# Designing a minibinder for an FMN reductase

The target is an FMN reductase from a plant metagenome.

Target sequence: MSTPTVALLIGSPRYPSRTVTLAEEIAASLSRKLPARMDFIAIKDSWRHLCQATARHELNPQGESLLRRIETADAVVLASPVYMGSYSGMLKHVLDLLDQYALRGKPALLCATGGSDRYGLVVEHQFMPLAGFFRCQVVPTPIYATEAHFRDYALSDPDLRLRIDRAAEEMARLLRCKP

Starting binder: SDEVREEARKIAEELAKENGADEAAVRIEVSPDGDYASVFIHLEKTVDGDSYPWDYMVVLKLR

In silico complex, binder last:
Amino acid sequence: MSTPTVALLIGSPRYPSRTVTLAEEIAASLSRKLPARMDFIAIKDSWRHLCQATARHELNPQGESLLRRIETADAVVLASPVYMGSYSGMLKHVLDLLDQYALRGKPALLCATGGSDRYGLVVEHQFMPLAGFFRCQVVPTPIYATEAHFRDYALSDPDLRLRIDRAAEEMARLLRCKP
Amino acid sequence: SDEVREEARKIAEELAKENGADEAAVRIEVSPDGDYASVFIHLEKTVDGDSYPWDYMVVLKLR
């Protein structure tokens, strides 16, 4: 059996980013639960290859390759800061270019970072319907983190660590059970 | 340790070959308890004067 790949799509439009920290902590937790390759796809780092395309055929080879990394992965993590009440426009732009069937049946872990507790249900209300369109196998435990869960750009909250470990365990279980 | 660095280098070389990357750089972070090492692998490939990155992470059990 080949080692599964997990693609972590990070929609943060600027650095430094607590969303990146959150994704890294999720990847580390998941890697301790099963052998896997964590492919970090920070959309900001490749934005010049993506931003001018309104359709997939307009992508240069670097942009097309990025989409194929997502589509060939065995699971995905969708990680975004909350911008204007939802996931970032950069994340949505990449998702708009994917083949509509590419994520069907894939385990998907959904996580967000926000400025306050007022967006505590953003994953349920914004990210889950998006994963529903793609027919992802959504990890039951969503992750929402605020500035209070970090010391600067390092994770510092033990309850958030436990929630990350729970979500990672759920994703690992889904990956072990894939036909 | 030298053993962890060598294993990390081997993994980075394999990933670079699998992805057709021109360059690979490795960074290692040991967990606070010393039980695991997170190996961050930065790959790059240049096509027609443009380059693009891949960033991978794998975990090695140390104990």

Every complex described here is a model, and every binding outcome is predicted from those models rather than measured.

## P53E and M57L

Binder residues Pro53 and Met57, in the third strand, have no assignable contacts because the starting design docks without confidence. What happens if they become glutamate and leucine?

Prediction: Affinity decreases. The pose remains uncertain, and the effects of the two changes cannot be separated.

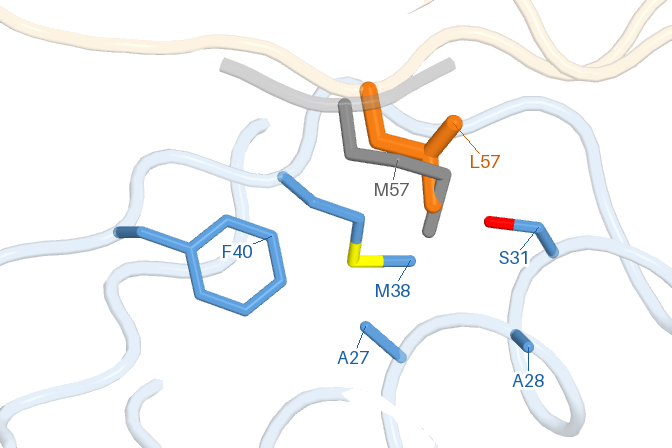
M57L near target Ala27, Met38 and Phe40, with the old side chain gray, the new one orange and the target's residues blue. Only one of the repeated predictions is pictured each time, with dashes for its possible hydrogen bonds; the text counts only contacts that most of the models share.

## Y56F

Binder Tyr56, in the same strand, has no known partner either. Does its hydroxyl matter?

Prediction: Binding is weaker with phenylalanine. The hydroxyl may contribute, but there is no reliable pose to show how.

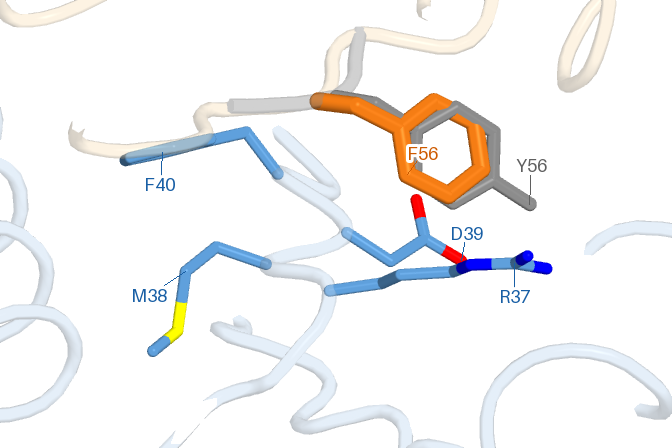
Y56F beside target Arg37 through Phe40.

## E18K and Y56L

Suppose binder Glu18, in the first helix and also without known contacts, reverses its charge while Tyr56 becomes leucine. What follows?

Prediction: Affinity is essentially unchanged, and docking stays uncertain. The changes could be individually neutral or could cancel out.

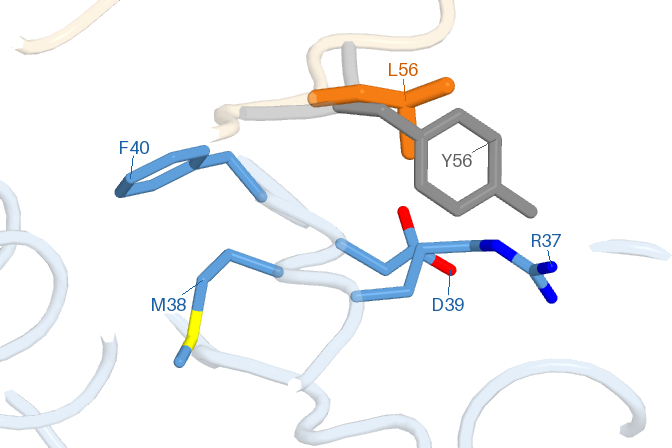
Y56L beside target Arg37 through Phe40.

## Y56H

How does histidine, a smaller polar ring, compare with binder Tyr56?

Prediction: This mutant is inferior by the score, with no dependable pose to explain why.

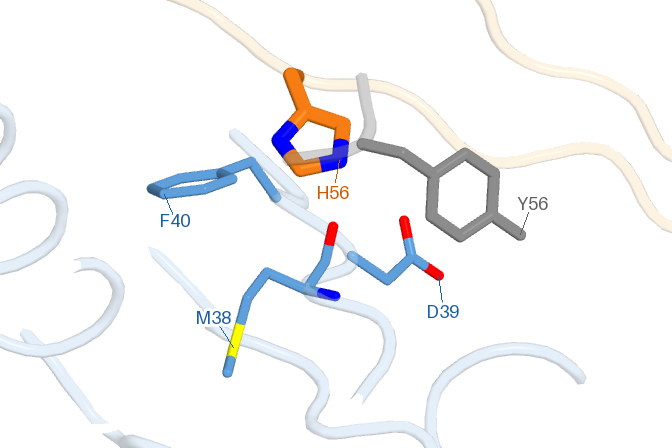
Y56H beside target Met38, Asp39 and Phe40.

## D55M

Binder Asp55, in the third strand, has no established contacts. What if flexible, uncharged methionine replaces it?

Prediction: The change is expected to reduce affinity. Docking is still unresolved, so the starting design remains the current lead.

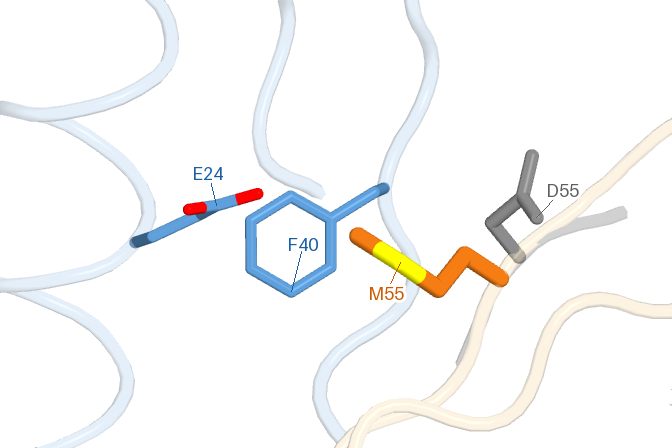
D55M with target Glu24 and Phe40.

## L15Y and S38Y

Neither Leu15 in the binder's first helix nor Ser38 in its second strand has a defined partner. What do tyrosines do at both positions?

Prediction: Affinity increases greatly, a confident pose appears, and this mutant becomes the current lead. Binder Tyr15 lies against target Arg37, while binder Tyr38 rests on target Ala28 and hydrogen-bonds to target Arg32. Tyrosine offers both a broad ring and a polar tip, which plausibly suits these arginine-bearing surfaces. Neither change can be credited alone.

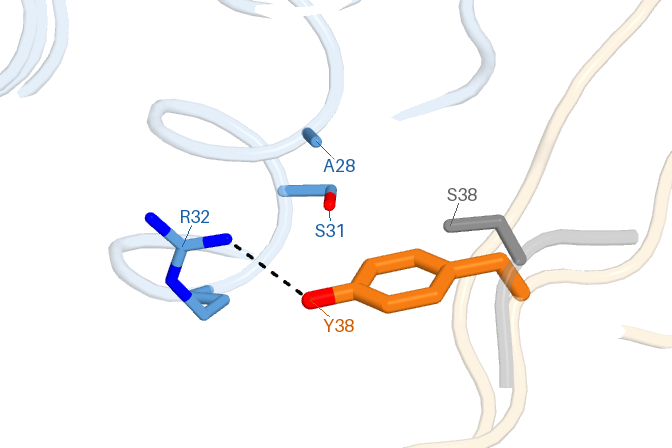
S38Y beside target Ala28, Ser31 and Arg32.

## M57I

In the current lead, binder Met57 nestles against target Ala27, Met38 and Phe40, and forms a backbone hydrogen bond with that Met38. Can isoleucine do the same job?

Prediction: Binding is much weaker, and the pose becomes unreliable. Isoleucine favors strands, but its shorter, branched side chain probably fits this hydrophobic patch less well.

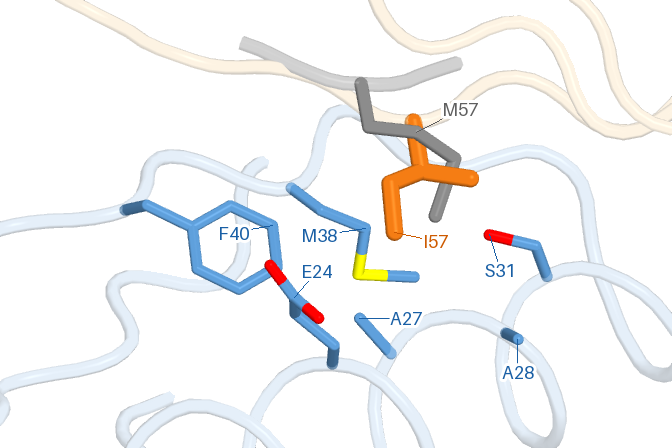
M57I with target Ala27, Met38, Phe40 and their neighbors.

## E7R

Glu7, in the binder's first helix, makes no lasting contact with the target. Does a charge reversal matter here?

Prediction: Affinity decreases sharply. Arg7 finds no steady partner either. Elsewhere, binder Phe40 meets target Phe40, and binder Asp50 forms a salt bridge with target Arg48, but these gains do not explain the decline.

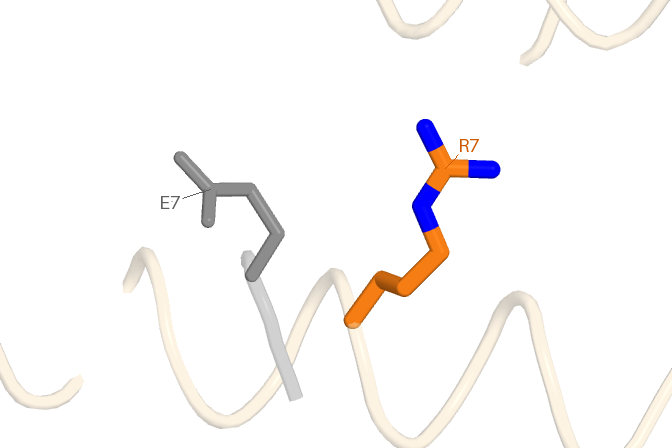
E7R, with no target residue close enough to be drawn.

## M57L

Leucine branches farther from the backbone than isoleucine does. Can it take binder Met57's place against target Ala27, Met38 and Phe40?

Prediction: The mutant is far inferior by the score and no longer docks confidently. Both branched replacements fare badly, suggesting that methionine's reach and flexibility matter beyond its hydrophobicity.

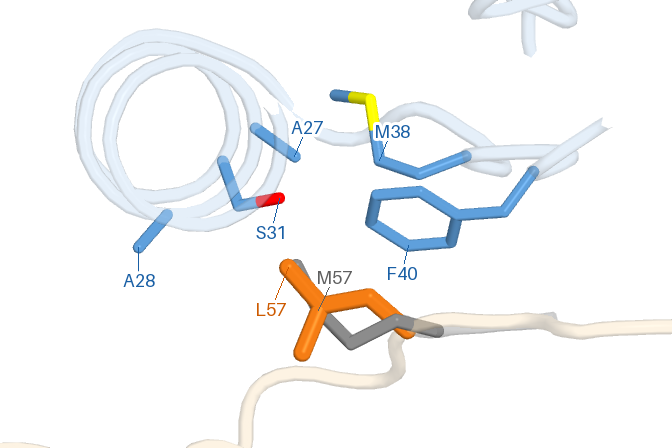
M57L beside target Ala27, Ala28, Ser31, Met38 and Phe40.

## D55L and Y56E

Binder Asp55 shares a backbone hydrogen bond with target Phe40 but sits near the like charge of target Asp45. Binder Tyr56 lies across target Arg37 and Asp39. What if they become leucine and glutamate, respectively?

Prediction: The pair is expected to reduce affinity greatly, and the pose turns uncertain. Any relief of repulsion at position 55 may be outweighed by losing a ring and placing an acid near target Asp39. However, D55M also lowered predicted affinity earlier, so either change could be responsible.

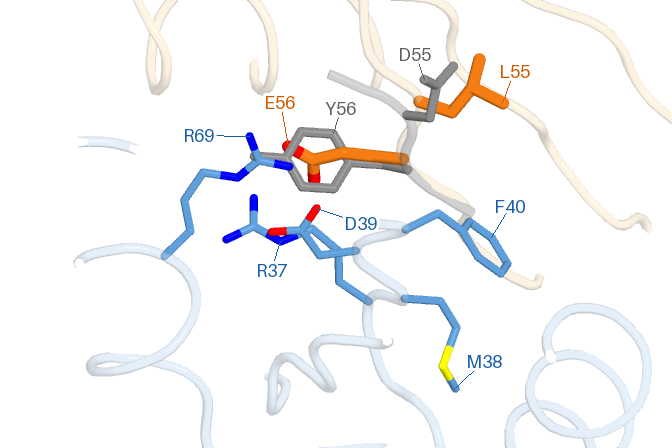
D55L and Y56E laid onto the earlier design's pose, with target Arg37 through Phe40 and Arg69.

## Y15D and Y38D

Binder Tyr15 contacts target Arg37, and binder Tyr38 contacts target Ala28 and Arg32. With an arginine near each, how do two aspartates fare?

Prediction: Binding is far weaker, with no trustworthy pose. Opposite charge apparently cannot replace the reach and packing surface of the rings, though the loss cannot be divided between them.

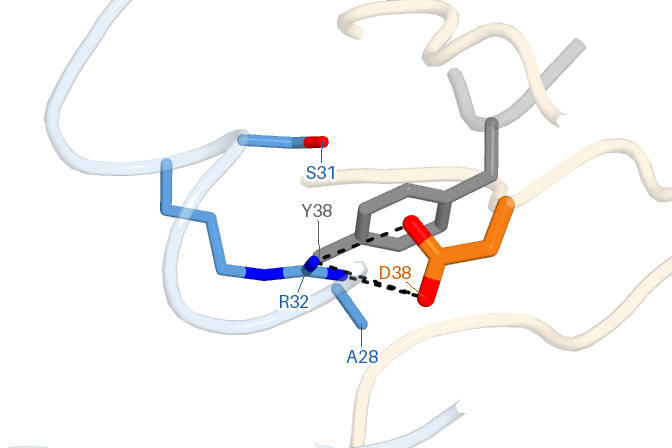
Y38D beside target Ala28, Ser31 and Arg32.

## Y36W

Tyr36, in the binder's second strand, leans on target Arg32. What does a larger ring do?

Prediction: Affinity increases, and Trp36 joins the current lead. It still contacts target Arg32, perhaps giving the arginine a broader face to lie against. Farther away, binder Tyr52 now packs against target Leu66, and backbone hydrogen bonds link binder Ser51 to target His49 and binder Pro53 to target Arg69. Part of the benefit may therefore come from how the whole binder sits.

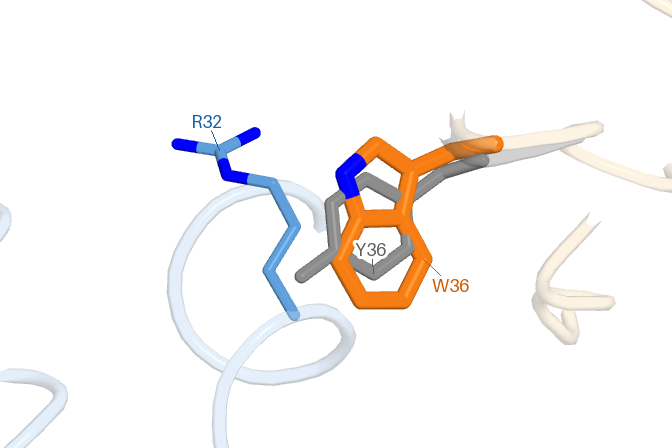
Y36W beside target Arg32.

## Y56F

Binder Tyr56 still spans target Arg37 and Asp39. In this docked design, what does removing its hydroxyl do?

Prediction: Binding is much weaker and the pose loses its confidence, echoing the direction seen in the starting design. A polar tip may suit these charged neighbors, but no specific hydrogen bond accounts for the effect.

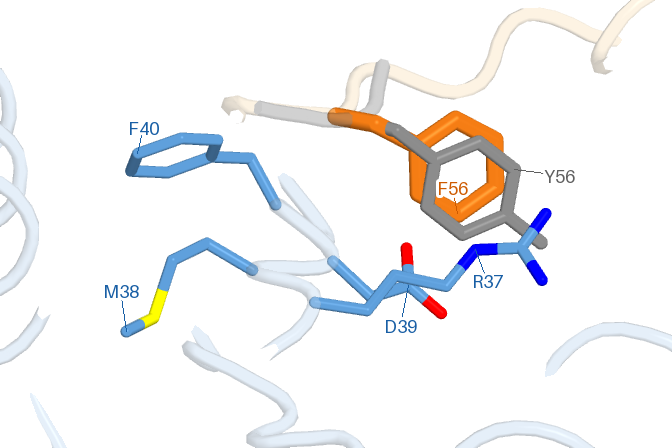
Y56F with target Arg37, Met38, Asp39 and Phe40.

## E18R

Binder Glu18 forms a salt bridge with target Arg37. What happens with arginine in its place?

Prediction: Affinity decreases steeply. Two positive charges now sit close together, and repulsion replacing attraction is the likely cause. Binder Tyr52 and Pro53 lose contacts with target Leu66 and Arg69, while new ones form at target Glu24 and His49. The earlier mutant containing E18K showed no such penalty, but it carried a second change and started without an established salt bridge.

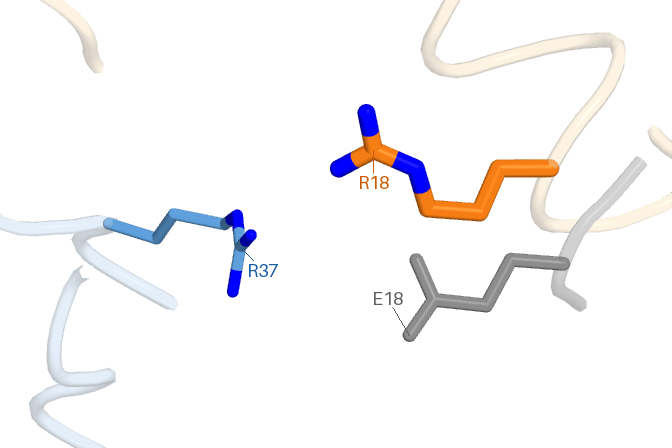
E18R beside target Arg37.

## V59A

Val59, in the binder's third strand, touches target Ser31. What comes of trimming it to alanine?

Prediction: The change is expected to enhance affinity, and it is carried into the current lead. Ala59 keeps the contact with target Ser31. A smaller side chain may let the strand settle more comfortably against the target helix, though the contacts themselves show no difference.

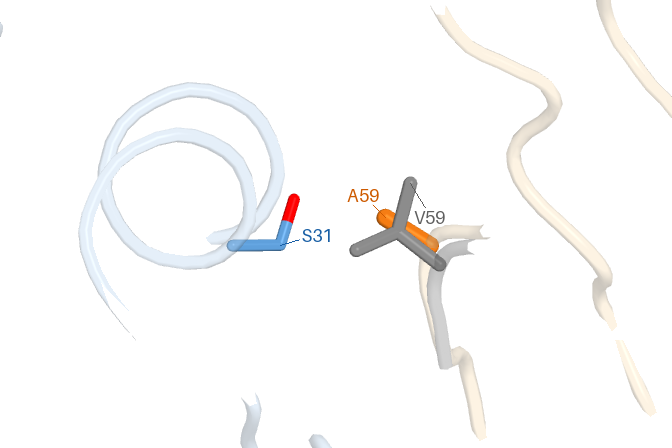
V59A beside target Ser31.

## E6R

Glu6, in the binder's first helix, has no persistent target partner. How does arginine fare here?

Prediction: Affinity stays about level, and the current lead stands. Arg6 also stays clear of the target. Given the result for E7R next door, a lack of contacts does not by itself tell us whether a change is tolerated.

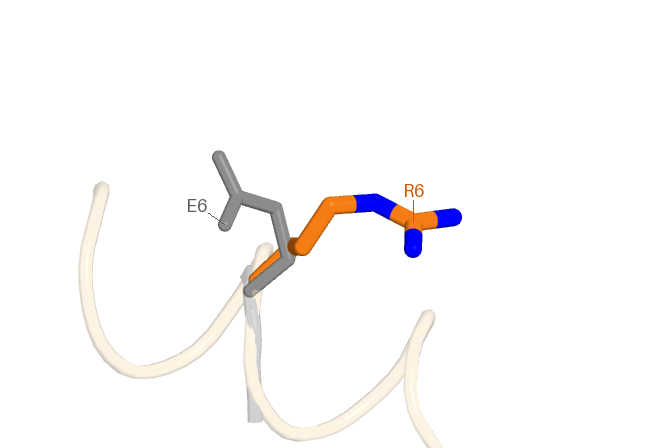
E6R, with no target residue near enough to be shown.

## F40W

Phe40, in the binder's second strand, only grazes the target's own Phe40. What does tryptophan do here?

Prediction: Binding is about as strong as before, so the change is not kept. Binder Trp40 packs against target Glu24 and Phe40, but binder Met57 loses its contact with that phenylalanine. The gain and loss may offset each other.

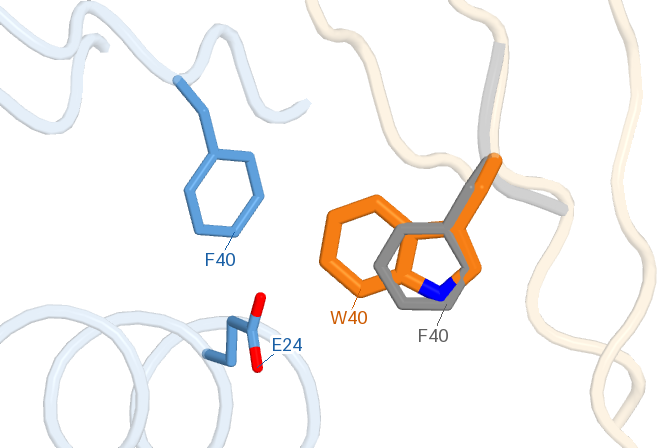
F40W beside target Glu24 and Phe40.

## The final design

The best design carries L15Y, Y36W, S38Y and V59A. It docks confidently, and its predicted binding is far stronger than that of the starting binder.

Final binder: SDEVREEARKIAEEYAKENGADEAAVRIEVSPDGDWAYVFIHLEKTVDGDSYPWDYMVALKLR

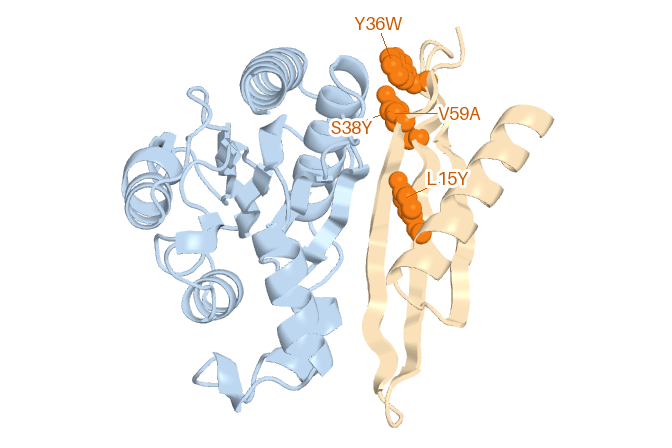
The whole final complex, with the target pale blue, the binder pale orange and the side chains that differ from the start as orange spheres.

## What this target wants

The predictions favor a binder strand that pairs with the target's strand, through backbone hydrogen bonds from binder positions 55 and 57 to target Phe40 and Met38. Along that binder strand, they favor flexible methionine at 57, tyrosine at 56 and small alanine at 59.

They also favor aromatic rings against the target's arginines: binder Trp36 and Tyr38 at Arg32, and binder Tyr15 and Tyr56 at Arg37, where binder Glu18 adds a salt bridge and Val58 adds packing. Binder residues 50 to 54 extend the modeled interface to target Arg48, His49, Gln62, Leu66 and Arg69, although their individual contributions are untested.

In the docked binder, the predictions argue against branched side chains at 57, removing the hydroxyl at 56, arginine at 18 or 7, and exchanging the tyrosines at 15 and 38 together for aspartates.